The target was a KTSC domain-containing protein from Agrobacterium, possibly represented here by a single domain. Its modelled binding site consisted mainly of strands and loops bearing aromatic, aliphatic and charged side chains.

Target sequence: MIIKETDRFLKTEEEHEVYVIYWVDGVRHYYIIPKGFDGFSARRDRDNISVVDNRISKGFRLIRSSSGNDMLLHEALLEGDLLDRLLEPQDPEAVQEFKKKLELNDEKPALF

The binder was a nanobody (VHH) that began as: QVQLQESGGGLVQAGGSLRLSCAASGSGFRINKWGWYRQAPGKQRELVAHSEGPDRIRYADSVKGRFTISRDNAKNTVYLQMNSLKPEDTAVYYCNADVISGSLDLTDYWGQGTQVTVSS

Structure prediction before any mutation:
């Protein structure tokens, strides 16, 4: 899934690959890695956000969070503590590890 | 729980400088966005600066070129360097953080505010 974010103050448009979709109180949240970030950032679904590619890639899993909310996330985030490390400010190498796991998953043969 | 604590406010002469700090305490969280807001007596709270990372910084037009937001991720601290202060900058300044904690819950936290007074 790819979202487009429009910023009227910076006069920019950015596309972000979405790695987690999280529903809280009926509001969709997109978890992304913006340019220059060393972990996850979040975007609430609102007027400056549009979905420009609504396809969910293979490897995403629908699970329920410990708070009881639905989430859709890439399975690489379920390996070890990688999700927690992308949410913590002390682990700048987590993004590189995640990107390597994404590359390996893209090399797997398709299954039907 | 995340707590925000502001410091660095005070009385300063016009043309002077102040540096505000805001530290987030707690564990198991990530700051999604830092913000500085201000409220003058009888006015609504207004945005001064936002930072969503090194490349996503926004300022109110009234402070551009005079104020600089910066952050220290290792200390979970945001700063507001205020230069060339004017009497119109007199307000209570509030730190704001949009925080990802626990199981991906996104929550706004506010500091209690710090007074900045700029005398002519």
């Amino acid at each position: 899934m790819i979202i487009k974010e429009t910023d009227r103050f910076l006069k920019t448009e950015e596309e972000h690959e979405v790695y987690v979709i999280y529903w809280v109180d009926g509001v969709r949240h997109y978890y992304i890695i913006p340019k220059g970030f060393d972990g996850f950032s979040a975007r609430r679904d609102r007027d400056n956000i549009s979905v420009v590619d609504n396809r969910i890639s293979k490897g995403f899993r629908l699970i329920r969070s410990s708070s009881g909310n639905d989430m859709l996330l890439h399975e690489a985030l379920l390996e070890g503590d990688l999700l927690d490390r992308l949410l913590e400010p002390q682990d700048p190498e987590a993004v590189q590890e995640f990107k390597k796991k994404l590359e390996l998953n893209d090399e797997k043969p398709a299954l039907f | 729980q995340v707590q925000l604590q502001e410091s660095g406010g005070g009385l300063v002469q016009a043309g002077g400088s102040l540096r505000l700090s805001c530290a987030a305490s707690g564990s198991g969280f990530r700051i999604n966005k830092w913000g500085w807001y201000r409220q003058a007596p009888g006015k609504q709270r207004e945005l001064v600066a936002h930072s969503e990372g090194p490349d996503r910084i926004r300022y109110a037009d009234s402070v551009k070129g005079r104020f600089t937001i910066s952050r220290d991720n290792a200390k979970n601290t945001v700063y507001l360097q205020m230069n060339s202060l004017k009497p119109e900058d007199t307000a209570v300044y509030y730190c704001n953080a949009d925080v990802i904690s626990g199981s991906l819950d996104l929550t706004d936290y506010w500091g209690q505010g710090t007074q900045v007074t700029v005398s002519s």

Residues were numbered sequentially along each chain, rather than by an antibody scheme. All structures and outcomes were computed, and none was measured in the laboratory. Each variant was made from, and compared with, the best design so far, termed the baseline.

Ser103Leu, in CDR3, left the binder's predicted hold on the target about as it was. Neither design could be placed reliably on the target, so the added hydrophobic bulk had no interpretable contacts, and the starting design remained the baseline.

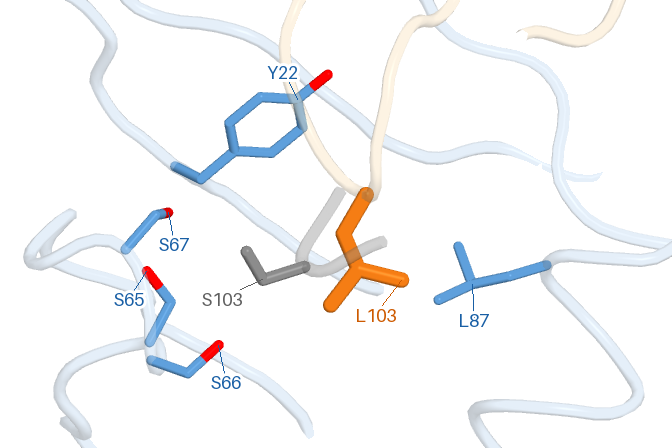
Ser103Leu with target Tyr22, Ser67 and Leu87, showing the old side chain in gray, the new in orange and target residues in blue. Only one of the repeated predictions is pictured each time, with dashes for its possible hydrogen bonds; some don't hold up in repeat predictions, and the text doesn't count them.

Arg30Tyr in CDR1 with Leu104Ile in CDR3 seemed unfavorable to predicted binding. The pair removed a positive charge and moved a side-chain branch, but without a dependable pose neither could be blamed.

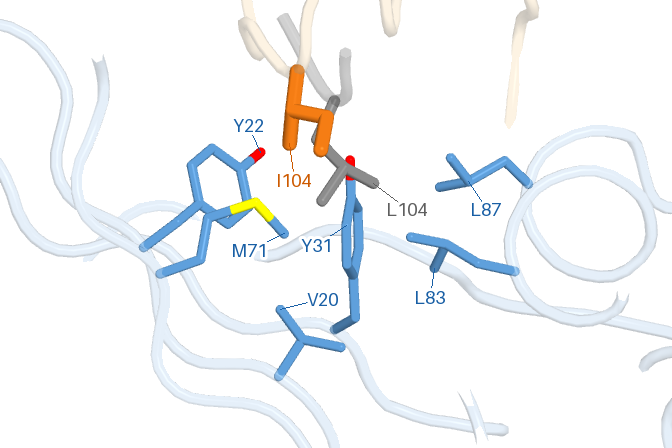
Leu104Ile with target Tyr22, Tyr31 and Met71.

For the Glu52Trp variant, the interface was predicted to bind worse. A bulky indole replaced a CDR2 carboxylate, and the binder's placement stayed uncertain.

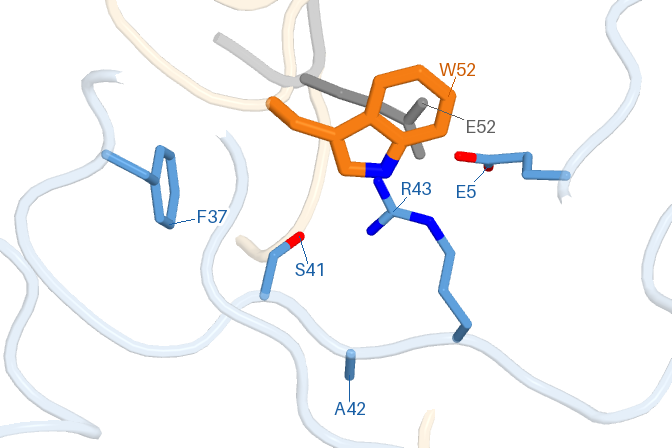
Glu52Trp with target Phe37, Ser41 and Arg43.

With Phe29Met in CDR1 and Leu104Ala and Leu106Phe in CDR3, predicted affinity fell. Redistributing hydrophobic bulk across these loops gave no trustworthy contacts to explain the decline.

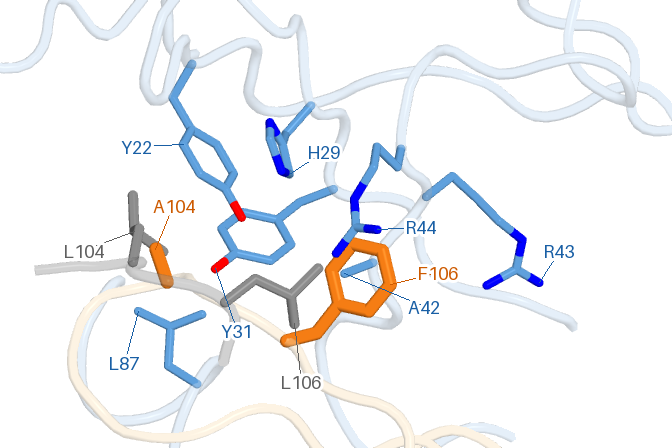
Leu106Phe and Leu104Ala with target Tyr22, Tyr31 and Arg43.

Glu52Tyr loosened the modelled hold, again without a settled pose. Both aromatic replacements had thus fared worse than glutamate, suggesting that its charge or smaller size mattered.

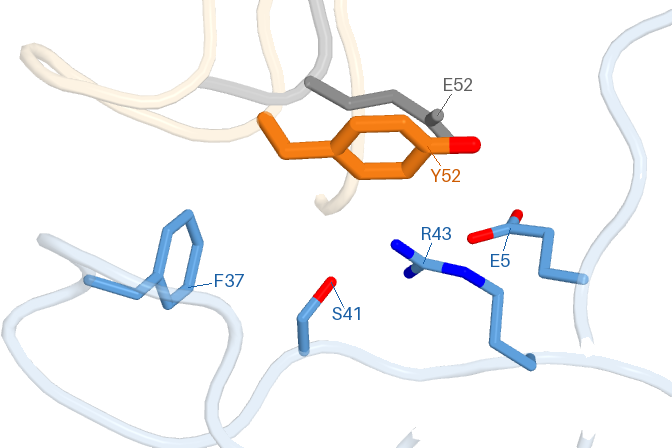
Glu52Tyr with target Phe37, Ser41 and Arg43.

Arg30Thr with Ser103Leu appeared detrimental to computed binding. No contacts could be assigned, but the neutrality of Ser103Leu alone pointed tentatively to the loss of arginine.

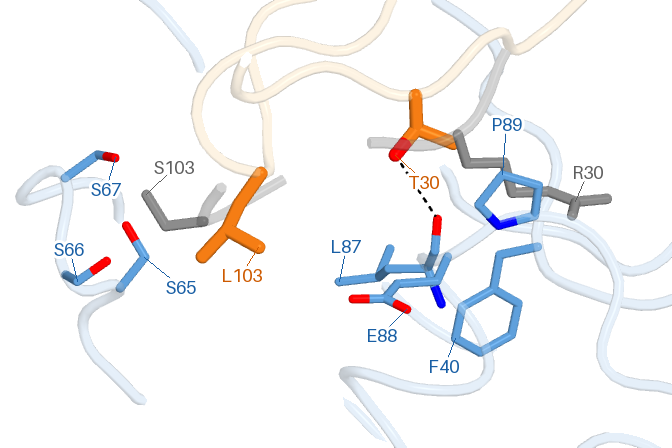
Arg30Thr and Ser103Leu with target Phe40, Ser67 and Leu87.

The variant combining Arg58Val in CDR2 with Asp98Glu and Leu106Lys in CDR3 was expected to bind worse. It removed one positive charge, introduced another and lengthened an acid, but the unresolved pose offered no explanation.

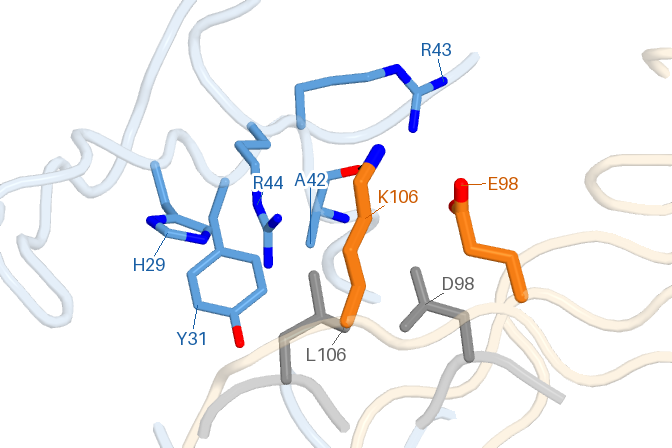
Leu106Lys and Asp98Glu with target His29, Arg43 and Arg44.

With Asn32Phe in CDR1, predicted affinity rose greatly. The binder now adopted a well-defined pose, with Phe32 lying against target Ser41 and Ala42. These small strand residues plausibly left room for a ring to bury more surface than the polar amide could. This variant became the baseline.

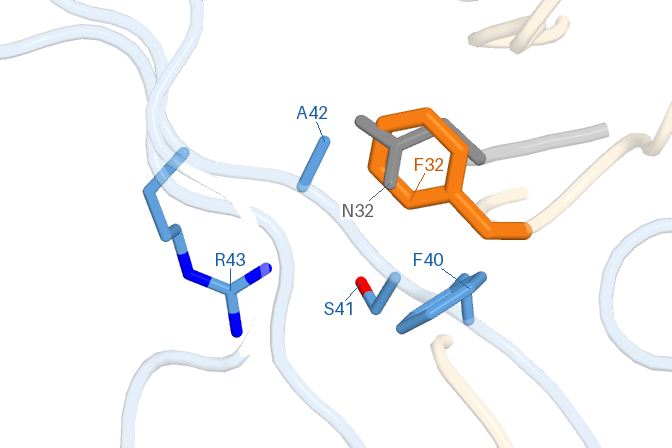
Asn32Phe with target Phe40, Ser41, Ala42 and Arg43.

Phe29Tyr, Asp55Arg and Leu104His together tightened the predicted hold and were carried forward. In CDR2, Asp55 had lacked a stable partner, whereas Arg55 rested on target Gly36 and formed a salt bridge with Asp38, complementing that loop's negative charge. Leu104 had packed against target Tyr31, Met71, Leu83 and Leu87, with a backbone hydrogen bond to Tyr31. His104, both aromatic and polar, lay against target Tyr22, Tyr31 and Met71, bonding to Tyr31 through its side chain and Tyr22 through its backbone. Position 29 lost a marginal contact with target Leu87. The pose also shifted: binder Arg30 left target Asp38, Gly39 and Phe40 for the backbone of Leu87, and framework Tyr37 met target Phe9. No single mutation could be credited.

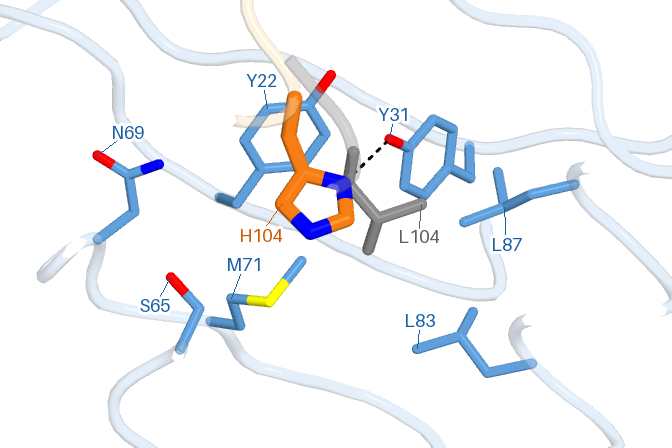
Leu104His with target Tyr22, Tyr31 and Met71.

Tyr59Phe in CDR2 with Leu106Tyr seemed inconsequential for predicted binding and was not retained. Either ring at 59 only grazed target Leu10. Tyr106 kept leucine's packing against target Ala42, Arg43 and Arg44 and added His29, but lost a backbone hydrogen bond to Arg44. Binder Asp108 gained a salt bridge to target Arg46 while Asp105 left target Val24, so gains and losses may have cancelled.

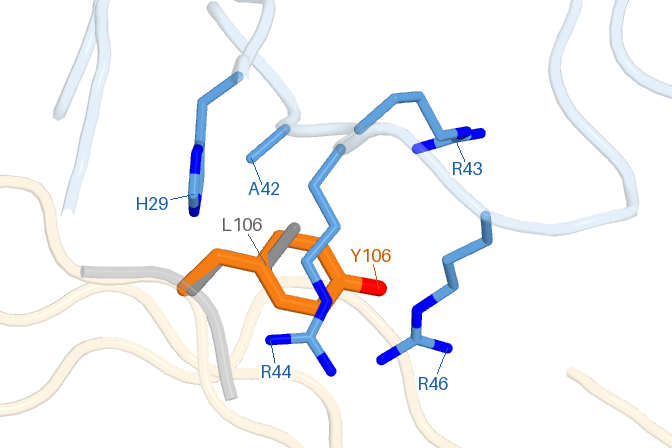
Leu106Tyr with target His29, Ala42, Arg43 and Arg44.

For the CDR3 variant Gly102Arg with Asp105Glu, the interface was predicted to bind better, and both mutations entered the baseline. Gly102 had only brushed target Ser67, whereas Arg102 bonded to it through its own backbone. Glu105 maintained the packing against target Val24, although it approached the like-charged Asp25, and binder Leu106 lost its hydrogen bond to target Arg44. Replacing glycine may have steadied the loop, but the two mutations were not tested separately.

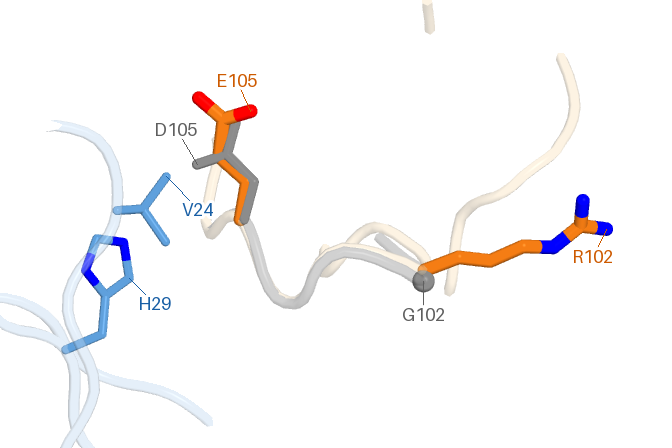
Asp105Glu and Gly102Arg with target Val24 and His29.

Arg55Glu lowered predicted affinity. The charge reversal exchanged a salt bridge to target Asp38 for one to Lys35 and removed a hydrogen bond to the Gly36 backbone. Binder Arg30 also moved from target Leu87 and Pro89 toward Asp38. The new pairings apparently did not compensate for the old.

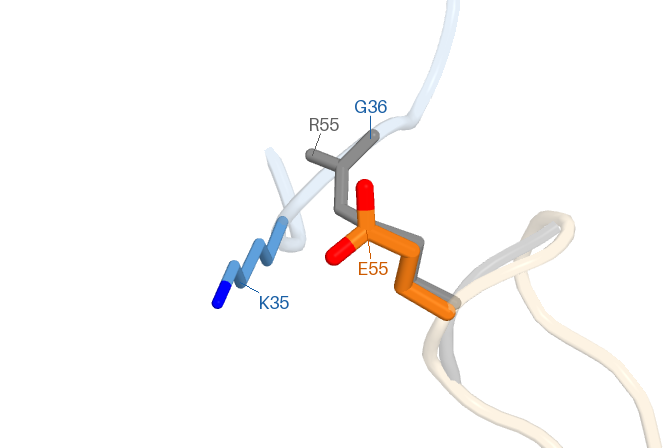
Arg55Glu with target Lys35 and Gly36, the old binder superimposed on the new pose.

Arg30Tyr, Ile100Asn and Ser103Tyr left the modelled hold far looser. Tyr30 touched target Pro89 and Gln90 but lacked arginine's hydrogen bond to Leu87, and the polar Asn100 in CDR3 scarcely reached target Tyr31, against which isoleucine had packed. Tyr103, unlike the peripheral serine, engaged target Tyr31 and Met71 while binder His104 lost its packing against both, suggesting that the new ring displaced its neighbor. Any of these changes could have contributed.

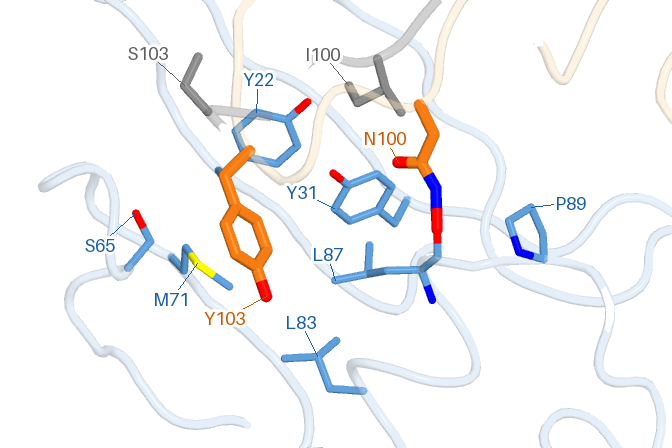
Ser103Tyr and Ile100Asn with target Tyr31, Met71 and Leu87, the old binder superimposed on the new pose.

Arg55Glu with Ile57Thr appeared unfavorable to computed binding. Neither residue at CDR2 position 57 made a lasting contact. Glu55 merely skimmed target Lys35 and Gly36, with no bridge to Asp38, and binder Arg56 lost its hydrogen bond to the target's Lys35 backbone. This again suggested that the loop preferred arginine at 55.

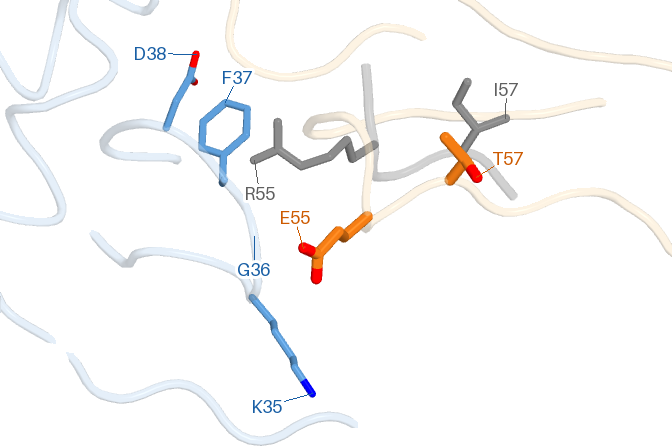
Arg55Glu and Ile57Thr with target Lys35, Gly36 and Asp38.

The Ile100Val variant was predicted to bind about equally well, and the baseline stood. The shorter side chain largely withdrew from target Tyr31, and binder Arg56 lost some packing, while Leu106 regained its bond to target Arg44. Close packing at 100 therefore seemed dispensable.

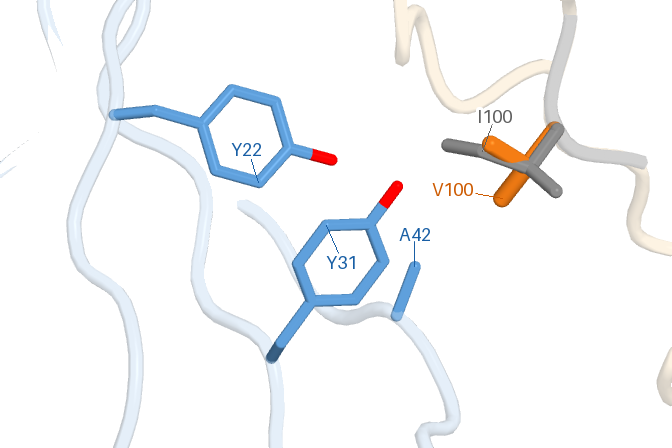
Ile100Val with target Tyr22, Tyr31 and Ala42.

With Glu105Gly, predicted affinity dropped sharply. Glycine removed the possible repulsion from target Asp25 but gave up the packing against Val24, and binder His104 lost both its packing and its backbone bond with target Tyr22. A new salt bridge from Arg102 to target Asp84 did not make up the difference. Glutamate probably supported the local CDR3 conformation as well as supplying contact.

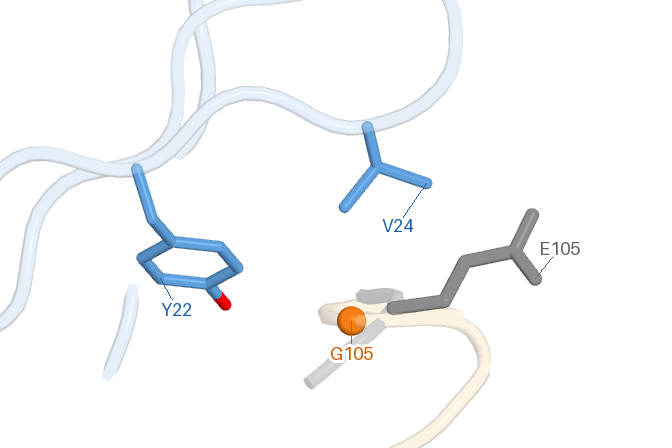
Glu105Gly with target Tyr22 and Val24.

Gly53Pro in CDR2 weakened the predicted hold. Both residues made only glancing contact with target Phe37, and the mixed gains and losses elsewhere did not clearly explain the result. Proline may have restricted a backbone that needed glycine's freedom.

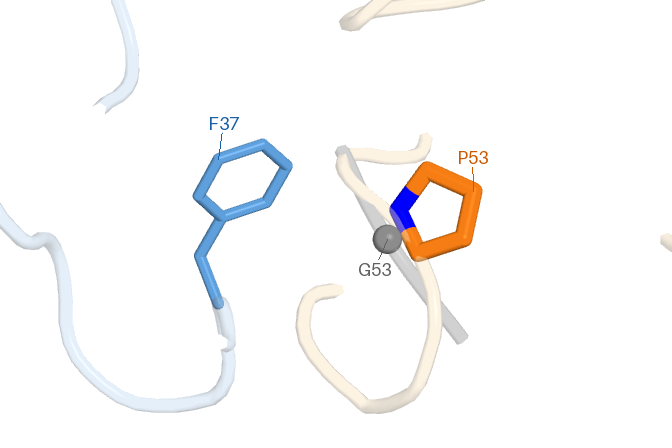
Gly53Pro with target Phe37.

Arg56Lys, also in CDR2, seemed to impair modelled binding. Lysine preserved the salt bridge to target Glu14 and contact with Pro34, but lost the packing against Lys35 and Gly36 and the hydrogen bond to the Lys35 backbone. Binder His104 also lost packing against target Tyr31. Charge alone was apparently insufficient, as arginine's broad guanidinium group offers more surface and more hydrogen-bond donors.

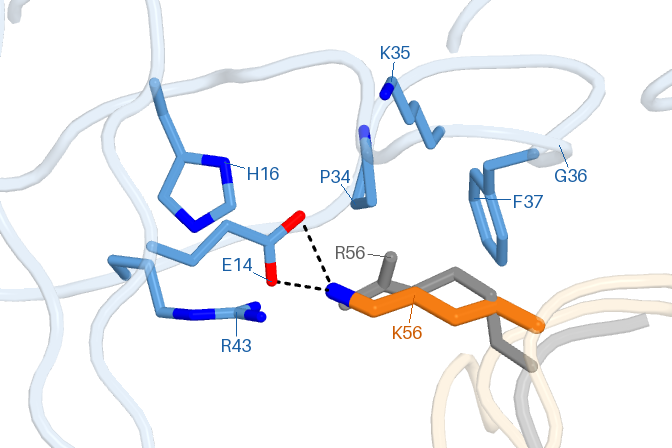
Arg56Lys with target Glu14, Pro34, Lys35 and Gly36.

The best design carried Phe29Tyr, Asn32Phe, Asp55Arg, Gly102Arg, Leu104His and Asp105Glu. It had a confidently modelled interface and was predicted to bind far better than the starting nanobody.

Final sequence: QVQLQESGGGLVQAGGSLRLSCAASGSGYRIFKWGWYRQAPGKQRELVAHSEGPRRIRYADSVKGRFTISRDNAKNTVYLQMNSLKPEDTAVYYCNADVISRSHELTDYWGQGTQVTVSS

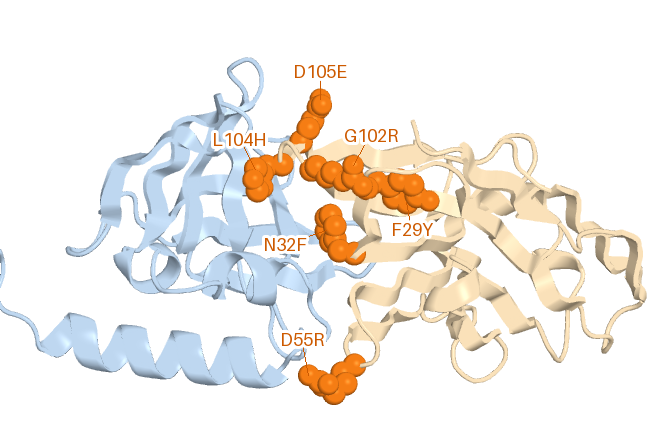
The final complex, with the target in pale blue, the binder in pale orange and the mutated side chains as orange spheres.

Overall, the predictions favored phenylalanine at binder position 32 against target Ser41 and Ala42, the only gain traced to a single mutation. In CDR2, they favored arginines at 55 and 56, which paired with target Asp38 and Glu14 while bonding to the target's loop backbone. Glu52, which engaged target Ser41 and Arg43 in the final model, was preferred to aromatic residues. In CDR3, the favored arrangement placed the polar ring of His104 against target Tyr22, Tyr31 and Met71, followed by Glu105 against target Val24 and leucine or tyrosine at 106 along target Ala42 to Arg44. Arg30 and Arg102 added hydrogen bonds, while framework Tyr37 and Leu47 covered the hydrophobic patch at target Phe9 and Leu10. The predictions disfavored glutamate at 55, lysine at 56, proline at 53 and especially glycine at 105. Replacing Arg30 or crowding His104 with tyrosine at 103 also looked unfavorable, although that evidence came only from combined mutations.